The target is a DUF2853 family protein.

Target sequence: MSVNYADDIKRYQPNVDDKVVAAIVKHLGIALRSADASLVSCSSKDELATVRESWLKKKLGLTDDDAKLDKVIADVCTTMKAETRKSRVTFYYLIAEKTGKLASLAGA

Starting antibody Fv, numbered sequentially along each chain: VH: QITLKESGPTLVKPTQTLTLTCTVSGFSLTENDVHWIRQPPGKALEWLGVIDWNDDKSYNAAFMSRLTITKDNSKNQVVLTMNNMDPVDTATYYCARVKMVYSPLDYWGQGTLVTVSS VL: DIQMTQSPSSLSASVGDRVTITCKASQDISDYLAWYQQKPGKAPKLLIYDASSRFTGVPDRFSGSGYGTDFTFTISSLQPEDIATYFCQQYRYLPDTFGQGTKLEIK

Here is the predicted structure of the unmutated complex.
Amino acid sequence: MSVNYADDIKRYQPNVDDKVVAAIVKHLGIALRSADASLVSCSSKDELATVRESWLKKKLGLTDDDAKLDKVIADVCTTMKAETRKSRVTFYYLIAEKTGKLASLAGA
Amino acid sequence: QITLKESGPTLVKPTQTLTLTCTVSGFSLTENDVHWIRQPPGKALEWLGVIDWNDDKSYNAAFMSRLTITKDNSKNQVVLTMNNMDPVDTATYYCARVKMVYSPLDYWGQGTLVTVSS
Amino acid sequence: DIQMTQSPSSLSASVGDRVTITCKASQDISDYLAWYQQKPGKAPKLLIYDASSRFTGVPDRFSGSGYGTDFTFTISSLQPEDIATYFCQQYRYLPDTFGQGTKLEIK
């Protein structure tokens, strides 16, 4: 895969699991082929709600209430605060890491 | 093996709506993307749009106001609808498969020529 | 949209010749570049993807190279059955865009 998502993730986590990256890329589909949709805006409440419902709840299977899941998302926004153009792959990877879901994604 | 086949009318009058069906075999619409591309006679290929495995869609901005792509996974069918046809829309229309994001159009249908004429 | 500029637009060569076609992208597409062969009245067939990888069943006389914006497609020894129009396509960003084609004739 010529776009190197792992390099962007390494700015936050030096040990990147390529199987997890592949699972995220498959999940995101054609959104990655749009310059705008391949990025996450932490100032967009609608976009972050979509991340909560589609990634955290549906794909990662988290059953916590919305307030707890929104805190996880906000923490990743803070972790990536220095980057104005936040890669959606990196965003999703860091969420999976903070919620303990990397191993299950690597096995999928 | 893997096949795609376009079907629908070959002659359409200006202002009418074109509906084309792409019937696929040898792969699942729940695991693959289908793209629509057209080629006006003697001209370059033009990408029209895509429906992905998860029912997400993207359309070429030049056509998006009059273009709809839908699918029925159980029937192995992808449907292109294009409103307000004009003679400049005369082209051969193809559907083609993409196996995963950042992949080429690896299998194409034979194409169907649609003529838009009064 | 990413414009794909292909050259030459037509080309005449003899059997056995080395044929080279170029494609230039208006912005960086990494290696997300494919080459297709299209014979009159037929659908395109994929030959090369990811700039340099041959698709299954494609003879080794067909090759590609390049990265970023400048790409090259080569037929190392032209065969009579290679009469066709050849064109490139980028698939890094939607919409997918195509070169206008190179019509290859054998003299």
């Amino acid at each position: 895969m010529s776009v190197n998502y792992a390099d962007d993730i390494k700015r936050y986590q030096p040990n990147v699991d390529d199987k997890v990256v592949a699972a995220i890329v498959k999940h995101l589909g054609i959104a990655l082929r749009s310059a705008d949709a391949s990025l996450v805006s932490c100032s967009s409440k609608d976009e972050l709600a979509t991340v909560r419902e589609s990634w955290l709840k549906k794909k990662l299977g988290l059953t916590d209430d919305d307030a707890k899941l929104d805190k996880v998302i906000a923490d990743v926004c803070t972790t990536m605060k220095a980057e104005t153009r936040k890669s959606r792959v990196t965003f999703y990877y860091l969420i999976a890491e903070k919620t303990g879901k990397l191993a299950s994604l690597a096995g999928a | 093996q893997i096949t795609l086949k376009e079907s629908g009318p070959t002659l359409v009058k200006p202002t009418q709506t074109l509906t084309l069906t792409c019937t696929v075999s040898g792969f699942s619409l729940t695991e693959n993307d289908v793209h629509w591309i057209r080629q006006p006679p003697g001209k370059a290929l033009e990408w029209l749009g895509v429906i992905d495995w998860n029912d997400d869609k993207s359309y070429n901005a030049a056509f998006m106001s009059r273009l709809t792509i839908t699918k029925d996974n159980s029937k192995n069918q992808v449907v292109l609808t294009m409103n307000n046809m004009d003679p400049v829309d005369t082209a051969t229309y193809y559907c083609a498969r993409v196996k995963m994001v950042y992949s080429p159009l690896d299998y194409w249908g034979q194409g169907t020529l649609v003529t838009v004429s009064s | 949209d990413i414009q794909m500029t292909q050259s030459p637009s037509s080309l005449s060569a003899s059997v056995g010749d080395r044929v080279t076609i170029t494609c230039k992208a208006s912005q960086d597409i990494s290696d997300y570049l494919a080459w297709y062969q299209q014979k009159p009245g037929k659908a395109p067939k994929l030959l090369i993807y990811d700039a340099s990888s041959r698709f299954t069943g494609v003879p080794d006389r067909f090759s590609g190279s390049g990265y970023g914006t400048d790409f090259t497609f080569t037929i190392s020894s032209l065969q009579p059955e290679d009469i066709a129009t050849y064109f490139c396509q980028q698939y890094r960003y939607l919409p997918d865009t195509f070169g206008q084609g190179t019509k290859l004739e054998i003299k």

All structures here, and all judgments of whether a change helps or harms binding, come from computation rather than measurement.

## Mutant 1: VH Y102F

VH Y102F strengthens the modelled interaction and becomes the running best. In CDR-H3, the tyrosine lies against target Y5, L32 and R33, hydrogen bonding to Y5 and the L32 backbone. Phenylalanine gives up both bonds but keeps the packing, which suggests that the ring matters here and the hydroxyl does not repay the cost of leaving water.

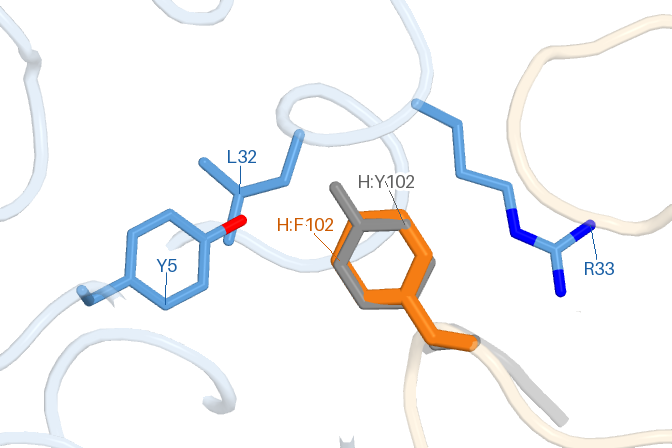
VH Y102F, with the old side chain in gray, the new one in orange and target Y5, L32 and R33 in blue. These views use one predicted model apiece and draw its polar contacts as dashes; the text goes by what most predictions agree on, which may be fewer bonds.

## Mutant 2: VH E31Y/VL D96K

With VH E31Y/VL D96K, the modelled interaction is much weaker than in the running best, and no reliable pose emerges. Two salt bridges are removed: VH E31 in CDR-H1 with target K26, and VL D96 in CDR-L3 with target R33. The new lysine may also repel R33, although the two replacements cannot be judged separately.

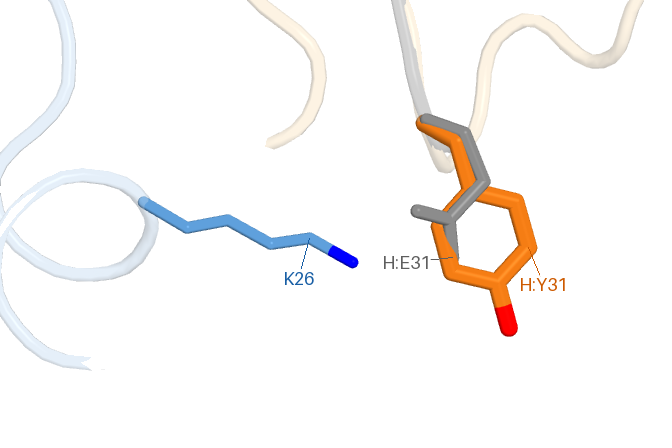
VH E31Y beside target K26, overlaid on the earlier design's pose.

## Mutant 3: VH D52K

VH D52K greatly weakens the modelled interaction. The CDR-H2 aspartate rests against target I30 and hydrogen bonds to its backbone, whereas the lysine mutant cannot be placed with confidence. A longer side chain of opposite charge probably cannot reproduce that close fit.

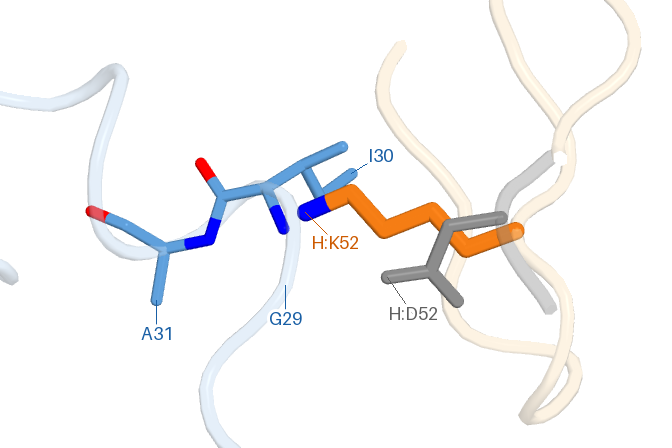
VH D52K on the earlier design's pose, with target G29, I30 and A31.

## Mutant 4: VH S58D/VL Y93A

Combining VH S58D/VL Y93A leaves the modelled interaction far weaker and the binding mode uncertain. In the running best, VH S58 in CDR-H2 grazes target I30, and VL Y93 in CDR-L3 covers target A35. A charge near the nonpolar isoleucine, the loss of the ring's packing, or both could be responsible.

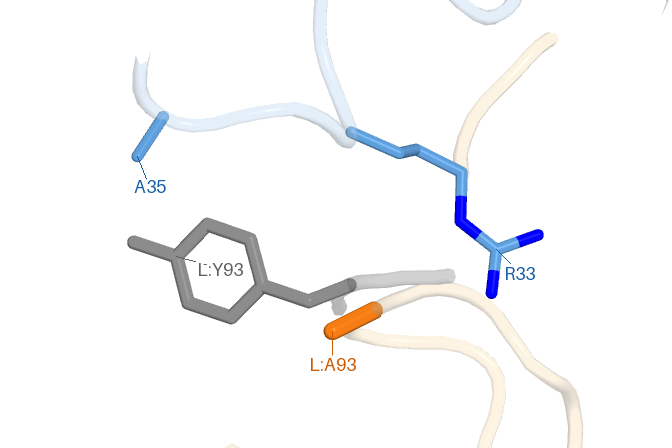
VL Y93A with target R33 and A35.

## Mutant 5: VL R92L/Y93L

The modelled interaction gets stronger with VL R92L/Y93L, and both CDR-L3 replacements are carried forward. VL position 92 stays peripheral, brushing target V3 as well as R33. VL L93 packs against target R33 and S34, whereas the tyrosine met A35, and VH F102 now reaches target V3. A closer fit around R33 may explain the gain, but neither leucine can be credited alone.

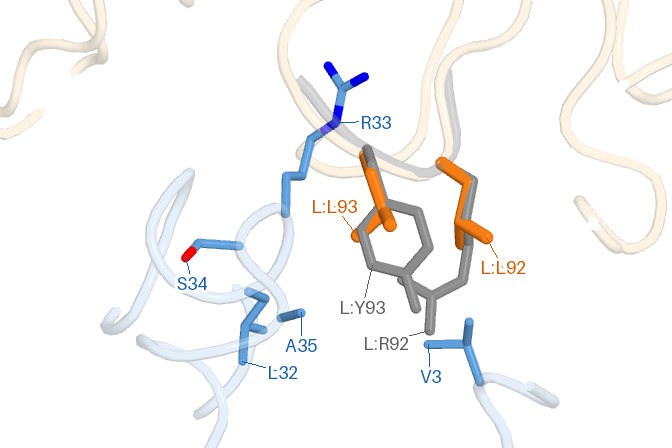
VL R92L/Y93L with target V3, L32, R33, S34 and A35.

## Mutant 6: VH S58T/VL L94R

VH S58T/VL L94R gives a much weaker modelled interaction, with no dependable pose. VL L94 in CDR-L3 normally contacts target I30 and R33 and shares a backbone hydrogen bond with the latter. Arginine would bring a positive charge beside R33, a plausible cause, though the milder replacement at VH S58, on the fringe of target I30, may contribute.

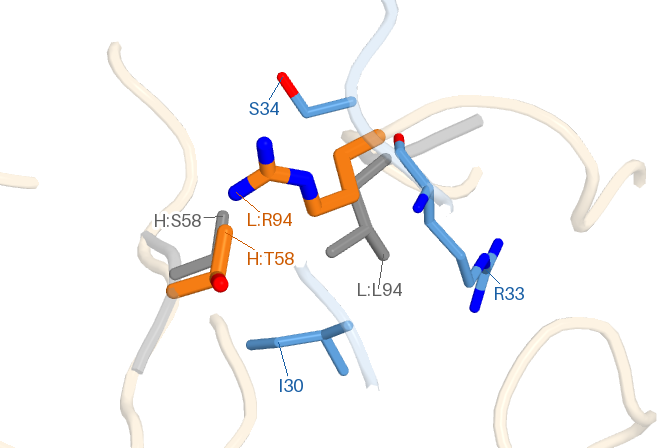
VH S58T/VL L94R on the earlier design's pose, with target I30, R33 and S34.

## Mutant 7: VL L93N

VL L93N weakens the modelled interaction. The leucine's packing against target R33 and S34 gives way to glancing contact with R33 and A35. The smaller, polar asparagine appears less able to cover this stretch, supporting a role for leucine at this position.

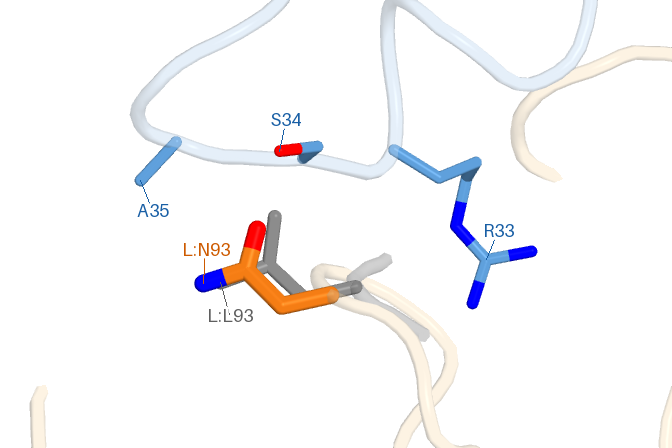
VL L93N with target R33, S34 and A35.

## Mutant 8: VH N54D

After VH N54D, the modelled interaction is weaker. The CDR-H2 asparagine only skims target H27, and aspartate makes no lasting contact. Elsewhere, VH D52 loses its bond to the target I30 backbone and VH V101 leaves target V25. An extra negative charge in an already acidic loop may disturb how the binder sits.

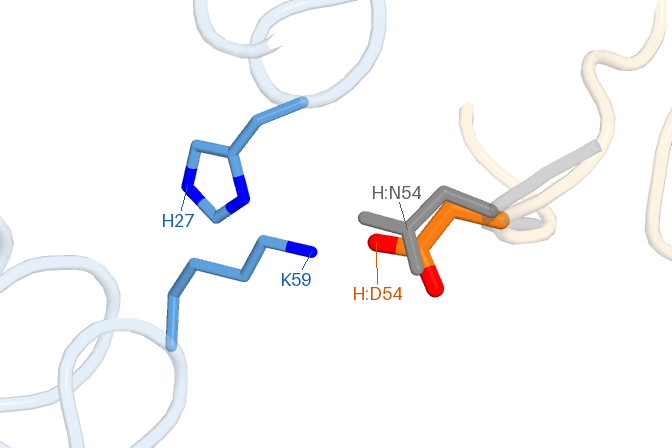
VH N54D with target H27 and K59.

## Mutant 9: VL L94W

The modelled interaction becomes much weaker with VL L94W. Tryptophan keeps the leucine's contacts, adding packing against target S34 and a hydrogen bond to the target I30 backbone. However, VH D52 loses its own bond to that backbone, VH W53 leaves target H27, and VH V101 leaves target V25. The bulky ring seems to gain local contact at the expense of the VH fit.

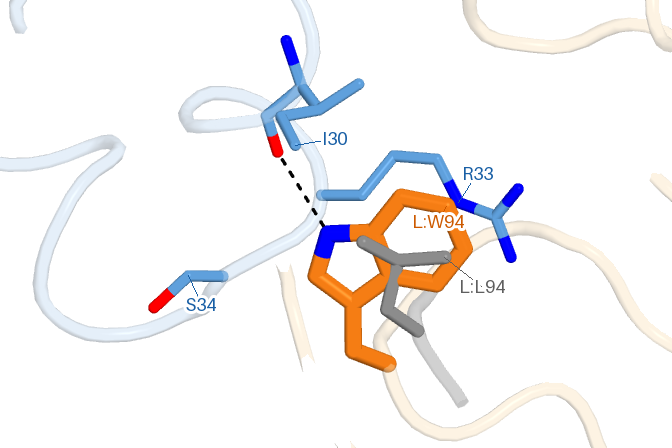
VL L94W with target I30, R33 and S34.

## Mutant 10: VH D56W

VH D56W makes the modelled interaction weaker. This CDR-H2 position still touches target I30 and now reaches A31, but the hydrogen bond from VH D52 to the I30 backbone disappears. The added surface apparently does not compensate.

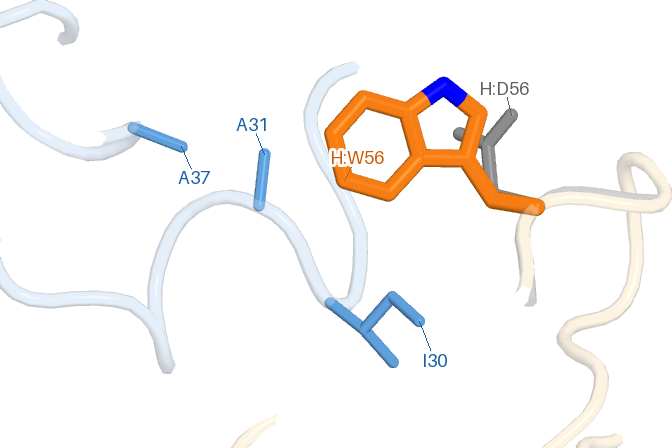
VH D56W with target I30, A31 and A37.

## Mutant 11: VH F102E

A weaker modelled interaction follows VH F102E. Phenylalanine spans target V3, Y5, L32 and R33, whereas glutamate retains only Y5, to which it hydrogen bonds. VH V101 picks up target L32, and VL Y32 trades packing against target V3 for a bond to S2. As in mutant 1, nonpolar coverage seems more useful here than a hydrogen bond.

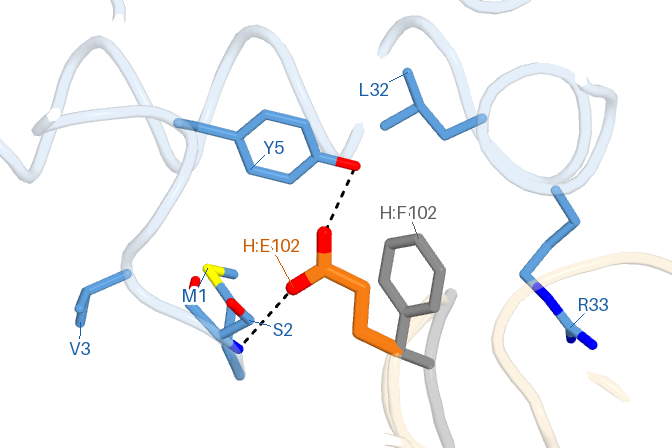
VH F102E with target M1, S2, V3, Y5, L32 and R33.

## Mutant 12: VH D52Y

VH D52Y sharply weakens the modelled interaction. The binder adopts a different pose, with the tyrosine against target V3 and the aspartate's packing and hydrogen bond at target I30 gone. Together with mutant 3, this suggests that the original site has little room for a large side chain.

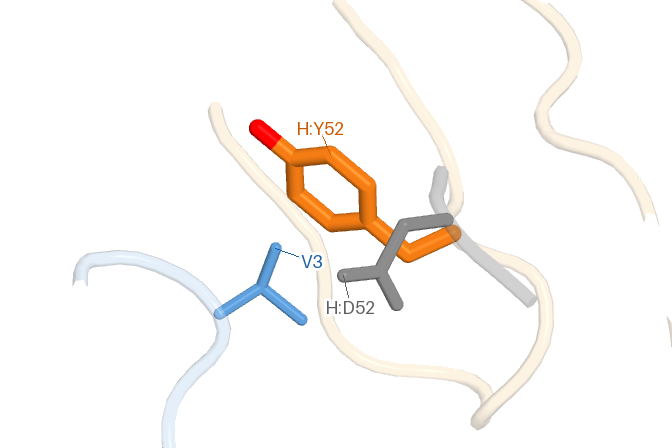
VH D52Y near target V3, with the earlier binder overlaid on the new pose.

## Mutant 13: VH D56F/VL L93I

For VH D56F/VL L93I, the modelled interaction is far weaker. Phenylalanine contacts target I30, as the aspartate does, while isoleucine loses target S34 and only grazes R33. Branching close to the backbone may suit VL position 93 poorly, but an aromatic residue at VH position 56 is also unfavorable in mutant 10, so either could contribute.

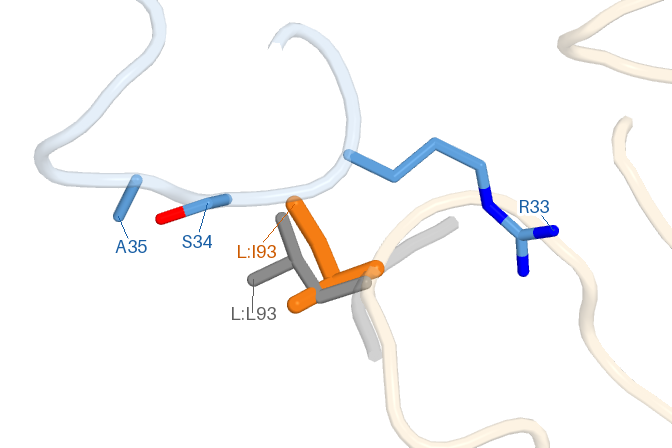
VL L93I with target R33, S34 and A35.

## Mutant 14: VH V101Y

VH V101Y weakens the modelled interaction by a wide margin. The CDR-H3 valine sits against target V25, G29 and R33. Tyrosine keeps V25 and reaches K26 but loses the other two, probably because its ring is too large for the space that valine fills.

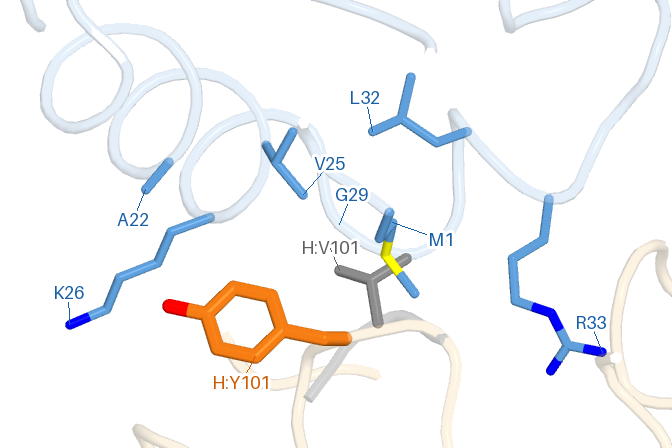
VH V101Y with nearby target residues, including V25, K26, G29 and R33.

## Mutant 15: VL L94Q/D96Y

With VL L94Q/D96Y, the modelled interaction gets much weaker, and the complex has no trustworthy arrangement. The pair removes both the leucine against target I30 and R33 and the salt bridge to R33. Mutant 2 also lacks that bridge, but neither mutant isolates its contribution.

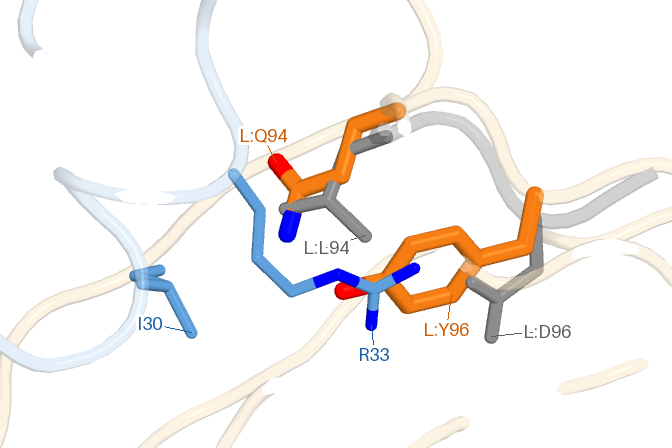
VL L94Q/D96Y on the earlier design's pose, with target I30 and R33.

## Mutant 16: VH S58R

VH S58R yields a weaker modelled interaction. Arginine packs against target I30, which serine scarcely reaches, but VH D52 loses its bond to the I30 backbone and VH V101 loses target V25. As in mutants 9 and 10, added bulk near I30 appears to displace existing contacts.

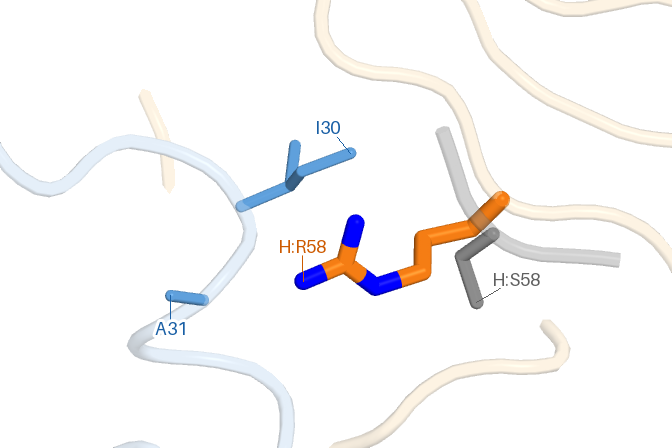
VH S58R with target I30 and A31.

## Mutant 17: VH W53Y/VL L92D

The modelled interaction weakens with VH W53Y/VL L92D. In CDR-H2, tryptophan covers target K26 and H27 and bonds to the K26 backbone. Tyrosine keeps the K26 contacts and adds a bond to the H27 backbone, but its packing shifts from H27 to G29. VL D92, unlike the peripheral leucine, hydrogen bonds to target S2 and the M1 backbone, while VH F102 loses target Y5. Lost packing may outweigh the new bonds, though each replacement's share is unknown.

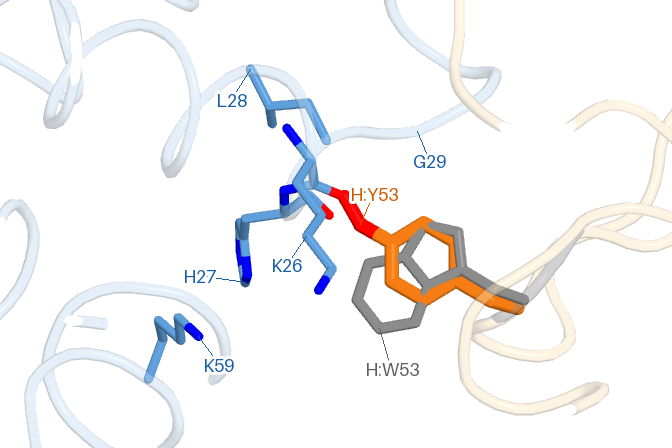
VH W53Y with target K26, H27, L28, G29 and K59.

## Mutant 18: VL Y32L

VL Y32L makes the modelled interaction stronger and is kept. The CDR-L1 tyrosine rests against target V3, whereas leucine rests against S2. A smaller side chain may fit the target's N-terminal loop better, but this exchange of contacts does not by itself explain the gain.

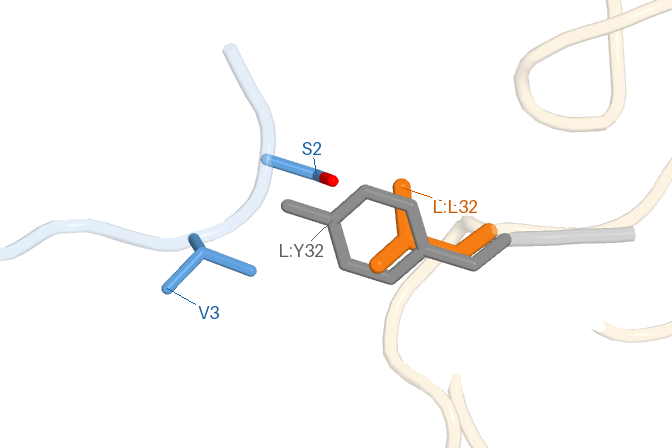
VL Y32L with target S2 and V3.

## Final design and target preferences

Mutant 18 is the best design overall. It carries VH Y102F and VL Y32L/R92L/Y93L, its interface is confidently predicted, and its modelled interaction is much stronger than that of the starting design.

Final sequence: VH: QITLKESGPTLVKPTQTLTLTCTVSGFSLTENDVHWIRQPPGKALEWLGVIDWNDDKSYNAAFMSRLTITKDNSKNQVVLTMNNMDPVDTATYYCARVKMVFSPLDYWGQGTLVTVSS VL: DIQMTQSPSSLSASVGDRVTITCKASQDISDLLAWYQQKPGKAPKLLIYDASSRFTGVPDRFSGSGYGTDFTFTISSLQPEDIATYFCQQYLLLPDTFGQGTKLEIK

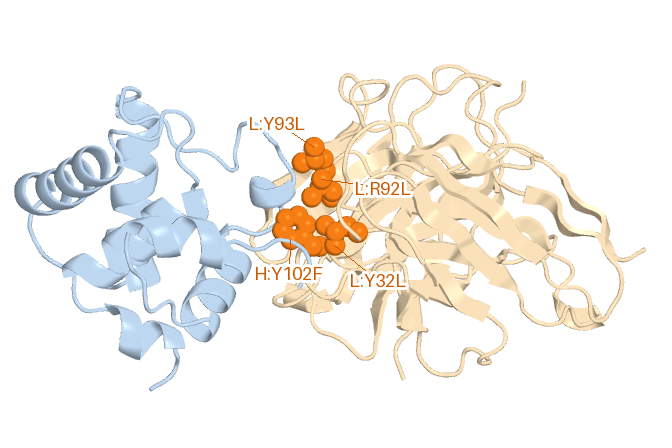
The final complex, with the target in pale blue, the binder in pale orange and side chains that differ from the start as orange spheres.

The predictions favor a binder that closely surrounds target I30 and R33. At I30, they favor packing from VH V50, D52 and D56, with the short VH D52 also bonding to the target backbone and VH W53 covering nearby target K26 and H27. At R33, they favor leucines at VL positions 93 and 94, backbone hydrogen bonds from VL Y91 and L94, and probably the VL D96 salt bridge, which is tested only in double mutants.

In CDR-H3, the preferred residues are a compact valine at VH position 101 and a nonpolar ring at 102 that spans target V3, Y5, L32 and R33. Beside the target's N-terminus, leucine is favored over tyrosine at VL position 32.

The predictions disfavor large side chains at VH positions 52, 56, 58 and 101 and VL position 94, new negative charge at VH positions 54 and 102, and probably positive charge beside target R33. Extra contacts tend not to help when they cost the bond to the target I30 backbone or the existing CDR-H3 packing.